Side-chain preferences of a minibinder against a clan AA aspartic protease

An aspartate set in a loop, just ahead of a serine and a glycine, is the signature residue of the site considered here. The target is a clan AA aspartic protease from the PVC group of bacteria, or possibly one domain of it, and the binder is a 75-residue miniprotein. All structures and all verdicts on binding that follow come from computation rather than experiment.

Target sequence: MIWGVVNARREAVVTLHLRGPDGAEISVDAVVDSGFSGSLTLPAATVTTLGLTRQSGGSAIFADGSSHSFDIFAAEVEWDGNWRTILVSAVGTETLMGMGLLVGHELRIEVVPGGEVEINPLP

Starting binder: RRPELRLEGFPDLEDALEAAQDFLRLEERIPLEVTEEGERSARFVDADGNRWVLMAERDDSGDPPRFDFTLIQIN

A model of the two together, with the target as the first chain:
């Protein structure tokens, strides 16, 4: 069982335990985002702290000549009592957990400030 | 001058498609709806009715092999 809480902004927040390839461990608070299909986004500073290694990525060139890029990294998250390898996007400044991490699980949210968030394996 | 996204080092079309949709949705606020998905390509439409194509590029060097893709807006 993975547990979290709804904050004052009515976001479902879950604390995740992450580990990098060199054994660095940190805890992050991730906002659950069911509109995000990947597993996890992290700020660039967090990626650096964990020493994550780029796996893949992309770059975009738009009509106005501006360009943007993103990188995909591998990290471990403690999930259901085990370390699980996931892909992490260094996009934006927020830590979001998405549907990719929730596969095979039930998400329950009591949507009030201080409300309970529970993530349980499906049978 | 059309928007172009280059995607590097993905294991397959499914991962590249997911990453492109997530990036465009989260960073650029351009949600894409898949309209067709083939073995090496996918087609999309955005909220304004623009059409997009994701196409595989040959790049199977390395172990395990990885592939690049290009996503472009078409008219």
């Amino acid at each position: 069982m993975i547990w979290g809480v709804v904050n004052a902004r009515r976001e479902a927040v879950v604390t995740l335990h992450l580990r990098g390839p060199d054994g660095a461990e940190i805890s992050v608070d991730a906002v659950v985002d069911s509109g995000f299909s990947g597993s996890l986004t992290l700020p660039a500073a967090t990626v650096t702290t964990l020493g994550l290694t780029r796996q893949s990525g992309g770059s975009a060139i738009f009509a106005d000549g501006s360009s943007h890029s993103f990188d995909i990294f591998a990290a471990e998250v403690e999930w259901d009592g085990n370390w699980r390898t996931i892909l992490v996007s260094a996009v934006g400044t927020e830590t979001l957990m998405g549907m990719g991490l929730l596969v095979g699980h039930e998400l329950r949210i009591e949507v009030v400030p201080g409300g309970e968030v529970e993530i349980n394996p499906l049978p | 001058r059309r928007p172009e996204l280059r995607l590097e080092g993905f294991p397959d079309l499914e991962d590249a498609l997911e990453a492109a949709q997530d990036f465009l949705r989260l960073e650029e606020r351009i949600p894409l709806e898949v309209t067709e998905e083939g073995e090496r390509s996918a087609r999309f439409v955005d909220a304004d009715g623009n059409r997009w194509v994701l196409m595989a590029e040959r790049d199977d060097s390395g172990d395990p092999p990885r592939f690049d893709f290009t996503l472009i807006q078409i008219n």

Each mutant carries one or two swaps in the binder and is compared with the incumbent, the best design up to that point. The first incumbent is the starting binder, which the model cannot place on the target with confidence.

Mutant 1 carries E28R, in the binder's first helix, where the glutamate has no assignable contacts. Predicted binding is essentially unchanged, and the swap is dropped. The arginine is modelled against target F62, with a salt bridge to D64 and hydrogen bonds to S66 and H68, but these plausible contacts bring no clear gain.

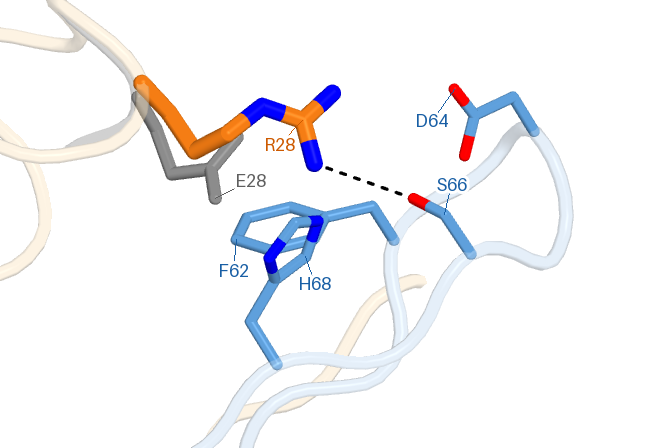
E28R beside target F62, D64, S66 and H68, with the old side chain gray, the new one orange and target residues blue. In every panel, a dashed line is a polar contact in that particular model; some don't hold up in repeat predictions, and the text doesn't count them.

Mutant 2 makes the swap R25Y in the same helix, again at a residue with no reliable placement. It comes out far ahead in the prediction and becomes the incumbent. The tyrosine hydrogen-bonds to target D33, the signature aspartate, and packs against D33, G35 and F36. A rigid ring tipped with a hydroxyl probably suits a loop that offers a carboxylate beside an aromatic surface.

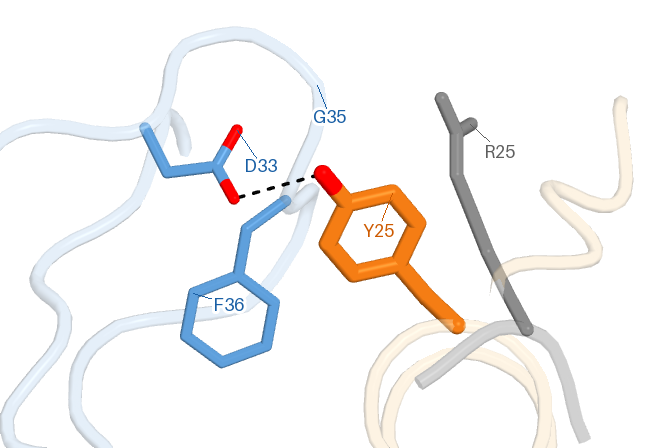
R25Y with target D33, G35 and F36.

Mutant 3 combines L5M, at a first-strand leucine resting on target A60, with Y25D, at the tyrosine bonded to target D33. Predicted binding is reduced. The methionine keeps the A60 contact, whereas the aspartate only grazes G35 and F36 and loses the bond to D33. Despite new contacts elsewhere, removing the tyrosine is the likelier cause, although the swaps are not separated here.

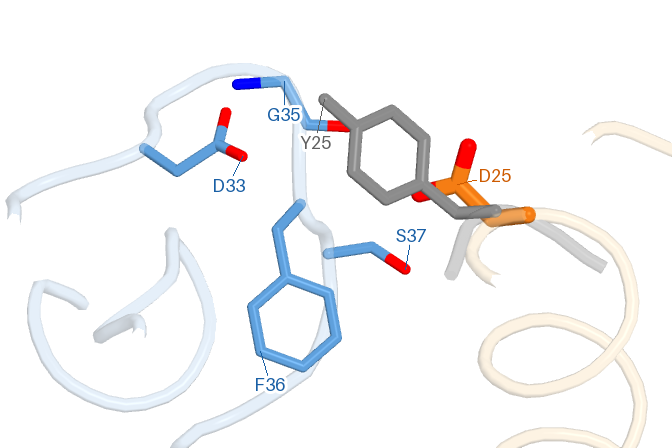
Y25D with target D33, G35, F36 and S37.

Mutant 4 pairs P3T, in the binder's opening loop, with E28R; both old residues lie against target F62. Predicted binding is greatly improved, and both swaps pass into the incumbent. Each keeps its F62 contact, while T3 adds a hydrogen bond to the target backbone at A63, and R28 gains a salt bridge to D64 and a hydrogen bond to S66. Threonine offers donors that proline lacks, and arginine complements the nearby acid, but neither is tested alone on this background.

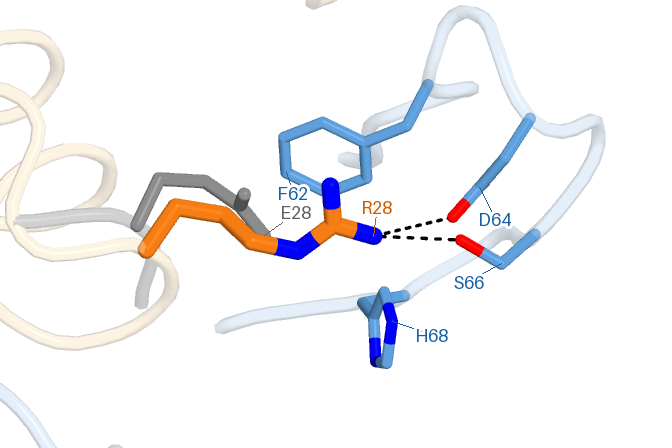
E28R with target F62, D64, S66 and H68.

Mutant 5 has the single swap L7I, at a first-strand leucine packed against target F70. The change is computed to be unfavorable. Isoleucine merely brushes G57, G58 and F70, and binder F10 loses its hold on target G57 and I72. Since the two side chains are isomers, shape seems to matter: branching nearer the backbone may spoil the fit to F70.

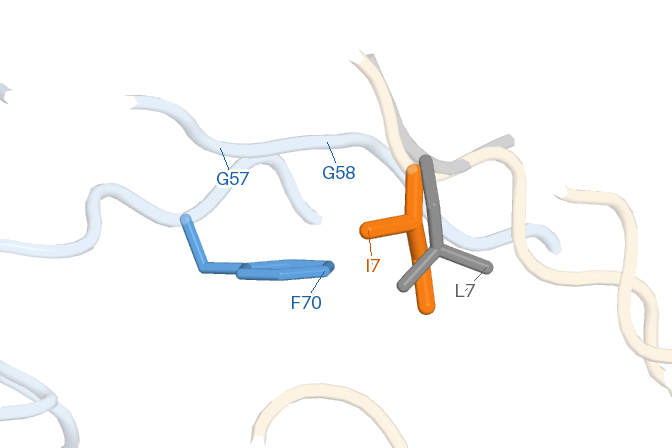
L7I with target G57, G58 and F70.

Mutant 6 introduces R1S, where the terminal arginine lies on target A63 and G65, and L7H, at the leucine touching F70. It falls far behind in the prediction. The serine hydrogen-bonds to the A63 backbone and the histidine still meets F70, but binder F10, A19 and E27 each lose some packing. A polar ring may sit poorly in this hydrophobic spot, though R1S could share the blame.

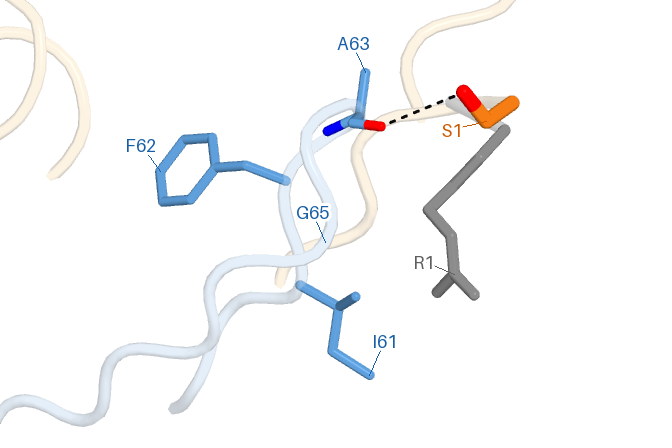
R1S with target I61, F62, A63 and G65.

Mutant 7 makes two helix swaps, F23V and E27F. The phenylalanine touches target A60, F62, H68, F70 and V91, while the glutamate lies on F62 and H68 and hydrogen-bonds to the latter. Predicted binding is improved, and the pair is carried forward. V23 retains only F70, and F27 now covers F62, H68, F70 and V91. The ring has in effect moved one turn along the helix, and the pair may succeed by keeping this largely hydrophobic patch covered while removing a charge from it.

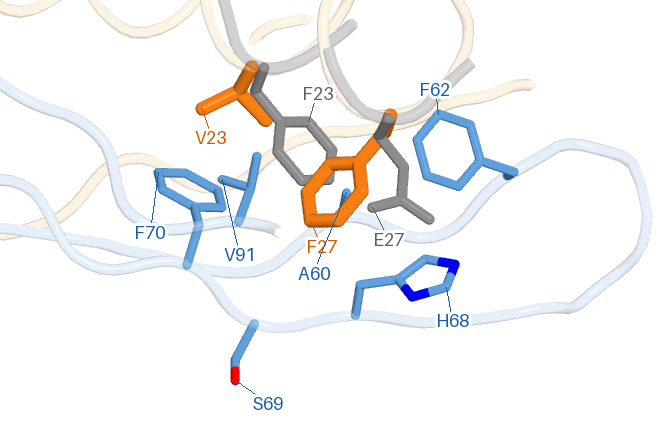
E27F and F23V with target A60, F62, H68, S69, F70 and V91.

Mutant 8 tests Y25D alone, with the tyrosine still engaging target D33, G35 and F36. It comes out behind in the prediction. The aspartate touches F36 and hydrogen-bonds to S37, and binder R29 switches its salt bridge from target E94 to D33. These replacements apparently cannot make up for the lost ring and hydroxyl, and an acid near D33 may also be repelled.

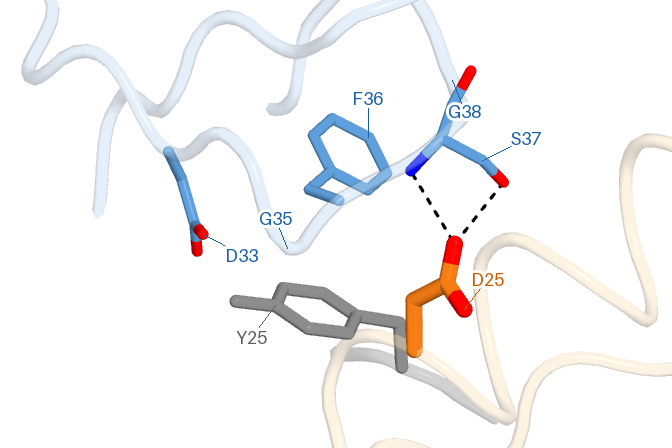
Y25D with target D33, G35, F36, S37 and G38.

Mutant 9 joins G9N, at a strand glycine that scarcely reaches target Q55 and S56, to R29G, at a loop arginine salt-bridged to target E94. The combination is computed to be unfavorable. N9 forms hydrogen bonds with Q55 and S56, but G29 makes no lasting contact. Losing the salt bridge, or loosening the end of the helix, could outweigh the new bonds.

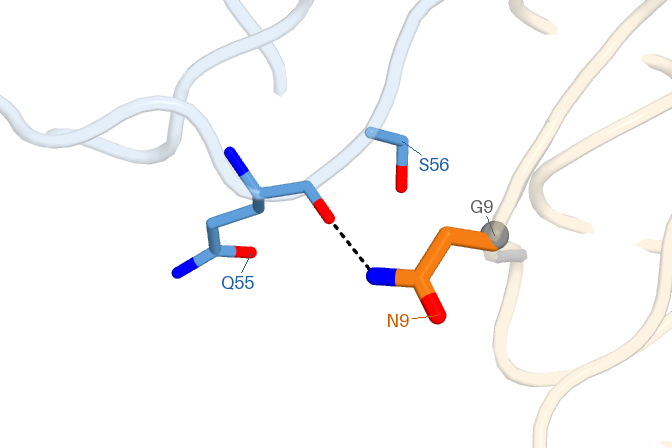
G9N with target Q55 and S56.

Mutant 10 carries R28Q, at the arginine engaging target F62, D64 and S66, and G38E, in a binder loop with no stable target contact. The prediction puts it about level with the incumbent, which stays. The glutamine keeps only the F62 packing, and E38 remains out of contact. The salt bridge to D64 therefore looks dispensable.

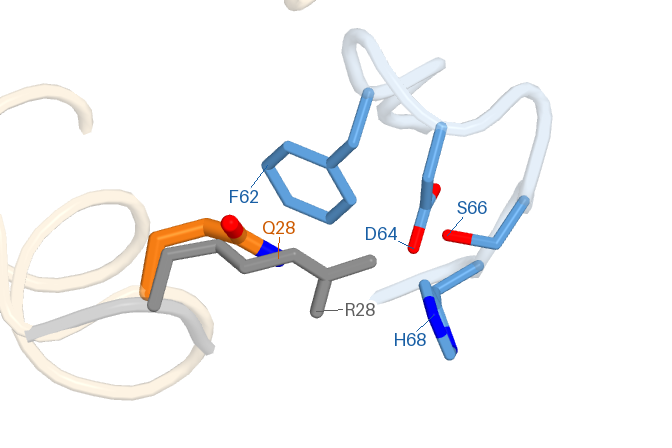
R28Q with target F62, D64, S66 and H68.

Mutant 11 contains E4R and L24F. Binder E4 pairs backbone to backbone with target I61, and L24, in the helix, sits at the fringe of target F62. Predicted binding is reduced. The strand pairing survives and F24 packs against F62, but binder E18 and A19 lose target L87 and I72, respectively. The bulkier ring may displace the helix.

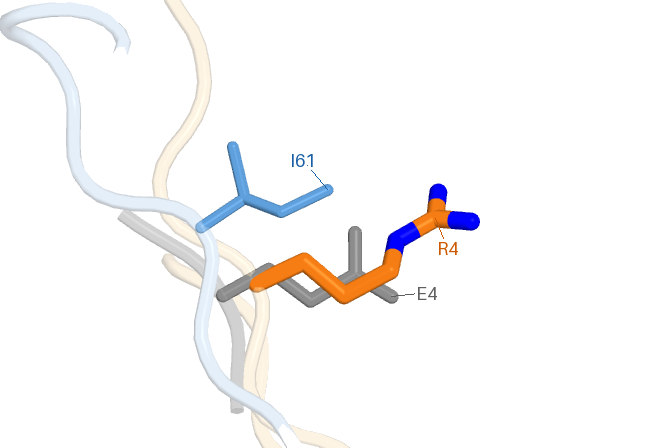
E4R with target I61.

Mutant 12 sets L24F, again at the edge of target F62, beside R6E, at a residue whose backbone pairs with target S59. This pair is computed to be strongly unfavorable. The backbone bond persists, F24 meets F62, and binder E8 gains a salt bridge to target R54. The contacts do not explain so large a drop, although charge reversal at position 6 may contribute.

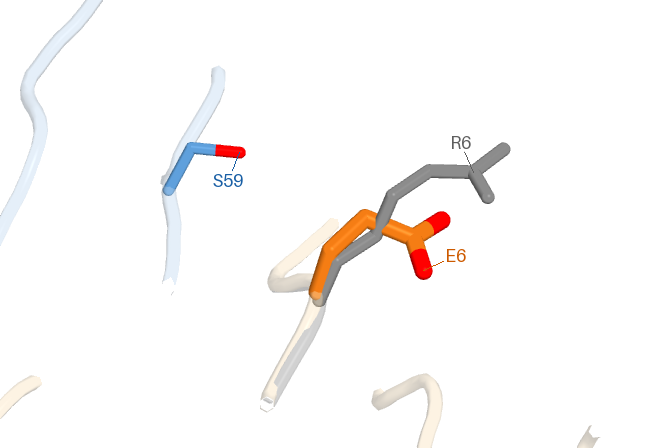
R6E with target S59.

Mutant 13 combines L24F with I72T; the leucine hardly touches target F62, and the binder's own I72, in its fifth strand, has no steady target contact. The mutant comes out behind in the prediction. Neither new residue holds the target, and binder E18, A19 and R28 lose contacts. All three mutants containing L24F fare worse, which casts suspicion on it without isolating it.

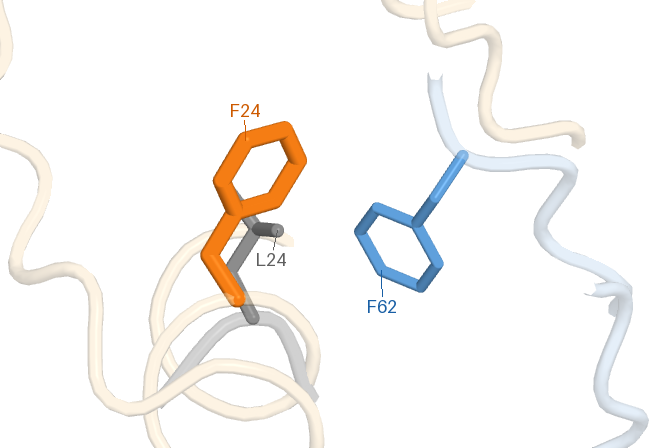
L24F with target F62.

Mutant 14 brings together E4R, at the backbone pairing with target I61, and G9N, at the glycine skirting Q55 and S56. Predicted binding is about unchanged, so neither is kept. The pairing holds, and N9 again bonds to Q55 and S56. Unless these swaps cancel, both are tolerated, which points to R29G and L24F as the liabilities in mutants 9 and 11.

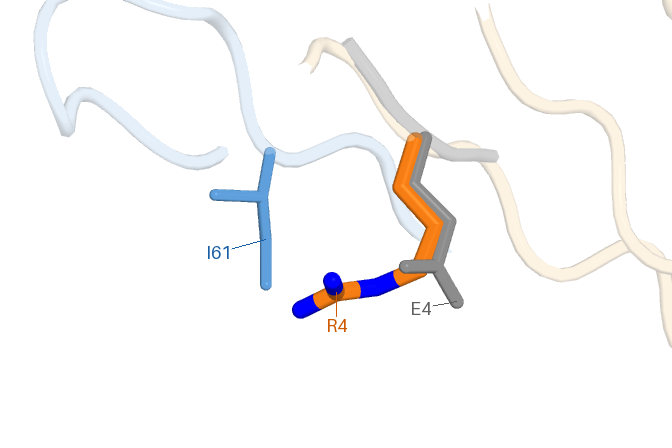
E4R with target I61.

Mutant 15 makes the first-strand swaps L7N and F10Q, where the leucine rests on target F70 and the phenylalanine on S56 and I72. Predicted binding is sharply reduced, and the binder can no longer be placed reliably. Turning both hydrophobic residues into polar amides probably strips the strand of its anchorage, and might also disturb the binder's fold.

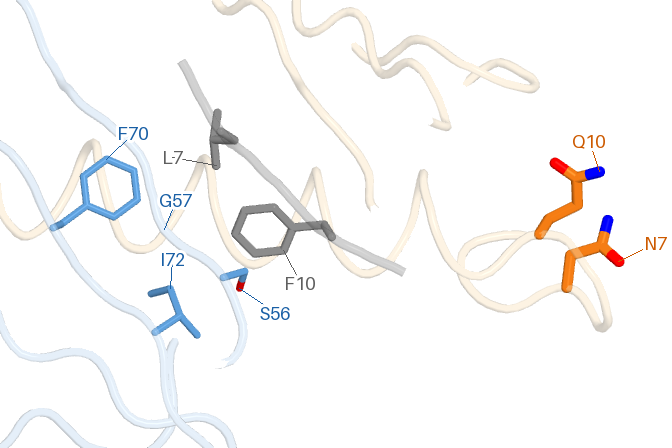
F10Q and L7N, laid onto the earlier design's pose, with target S56, G57, F70 and I72.

Mutant 16 couples E4Y, opposite target I61, with D22F, at a helix aspartate that touches target F36 and hydrogen-bonds to the backbone of G38. It ends up far behind in the prediction. Y4 adds packing on I61, and F22 reaches F36, T41 and S89, but the G38 bond disappears, as do contacts from binder E18, A19 and L26. The ring at position 22 may be too large for the helix to seat properly, though its effect is not isolated.

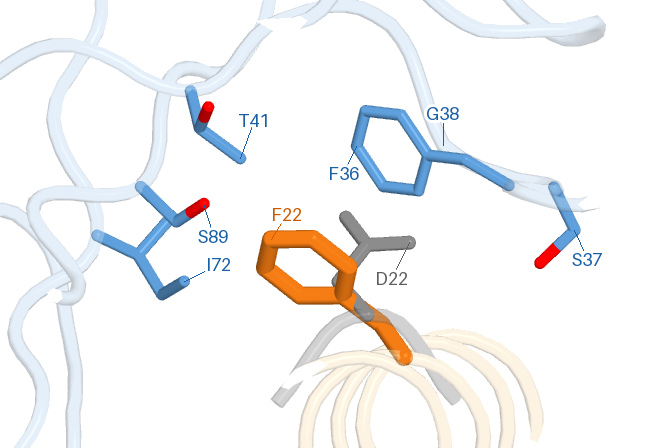
D22F with target F36, S37, G38, T41, I72 and S89.

Mutant 17 has R1I, at the arginine on target A63 and G65, and F27T, at the ring spanning target F62, H68, F70 and V91. The pair is computed to be roughly neutral and is not retained. I1 lightly touches I61, F62 and A63, while T27 keeps F62 and H68. Position 27 thus seems not to require a ring, and mutant 7 may owe more to losing the glutamate, or to F23V.

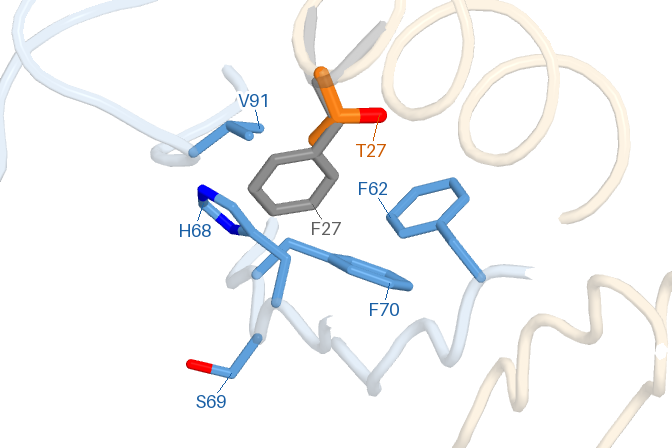
F27T with target F62, H68, S69, F70 and V91.

Mutant 18 applies E4V, at the pairing with target I61, and Y25H, at the tyrosine on target D33, G35 and F36. Predicted binding is much reduced. The pairing remains, and histidine bonds to D33 and the G35 backbone while packing on G35 and F36, yet binder E18, A19 and L26 lose contacts. The shorter ring may pull the helix out of position, although E4V cannot be excluded.

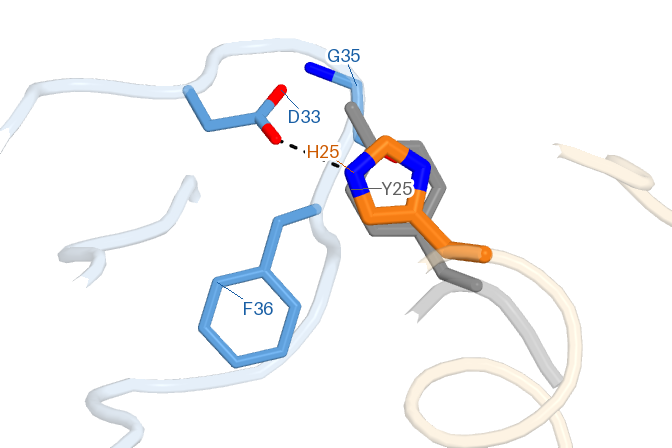
Y25H with target D33, G35 and F36.

The best design overall is mutant 7, which carries P3T, F23V, R25Y, E27F and E28R. It has a confidently modelled interface and comes out far ahead of the starting binder in the prediction.

Final binder: RRTELRLEGFPDLEDALEAAQDVLYLFRRIPLEVTEEGERSARFVDADGNRWVLMAERDDSGDPPRFDFTLIQIN

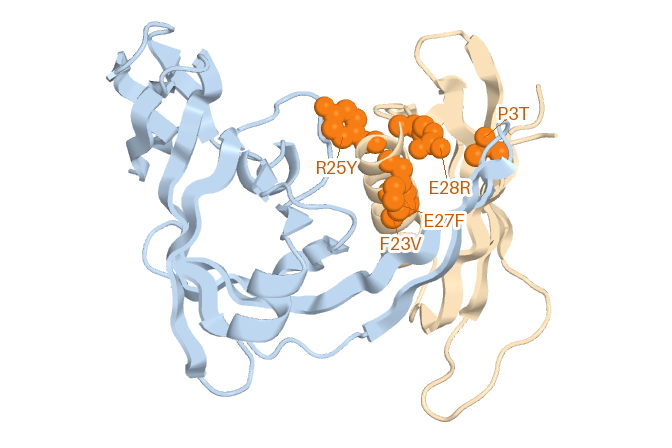
The whole final complex, with the target pale blue, the binder pale orange and the side chains that differ from the start as orange spheres.

The predictions favor a binder that meets this target with a strand and a helix. The strand pairs through the backbone of binder positions 4, 6 and 8 with target I61, S59 and G57, and its side chains supply hydrophobic packing, with leucine preferred at position 7 against target F70 and phenylalanine at position 10 against target I72. On the helix, the clearest preference is tyrosine at position 25, bonding to target D33 and lying on G35 and F36.

Around target F62, H68 and F70, the favored arrangement is a small hydrophobic residue at binder position 23 with an uncharged one at 27. Threonine at 3 and arginine or glutamine at 28 suit the loop around target A63 and D64, while D22 and R29 appear worth keeping for target G38 and E94. The predictions disfavor isoleucine at 7 and aspartate at 25 and, on the weaker evidence of paired swaps, polar residues at 7 and 10, histidine at 25, an acid at 6, and bulky rings at 22 and 24.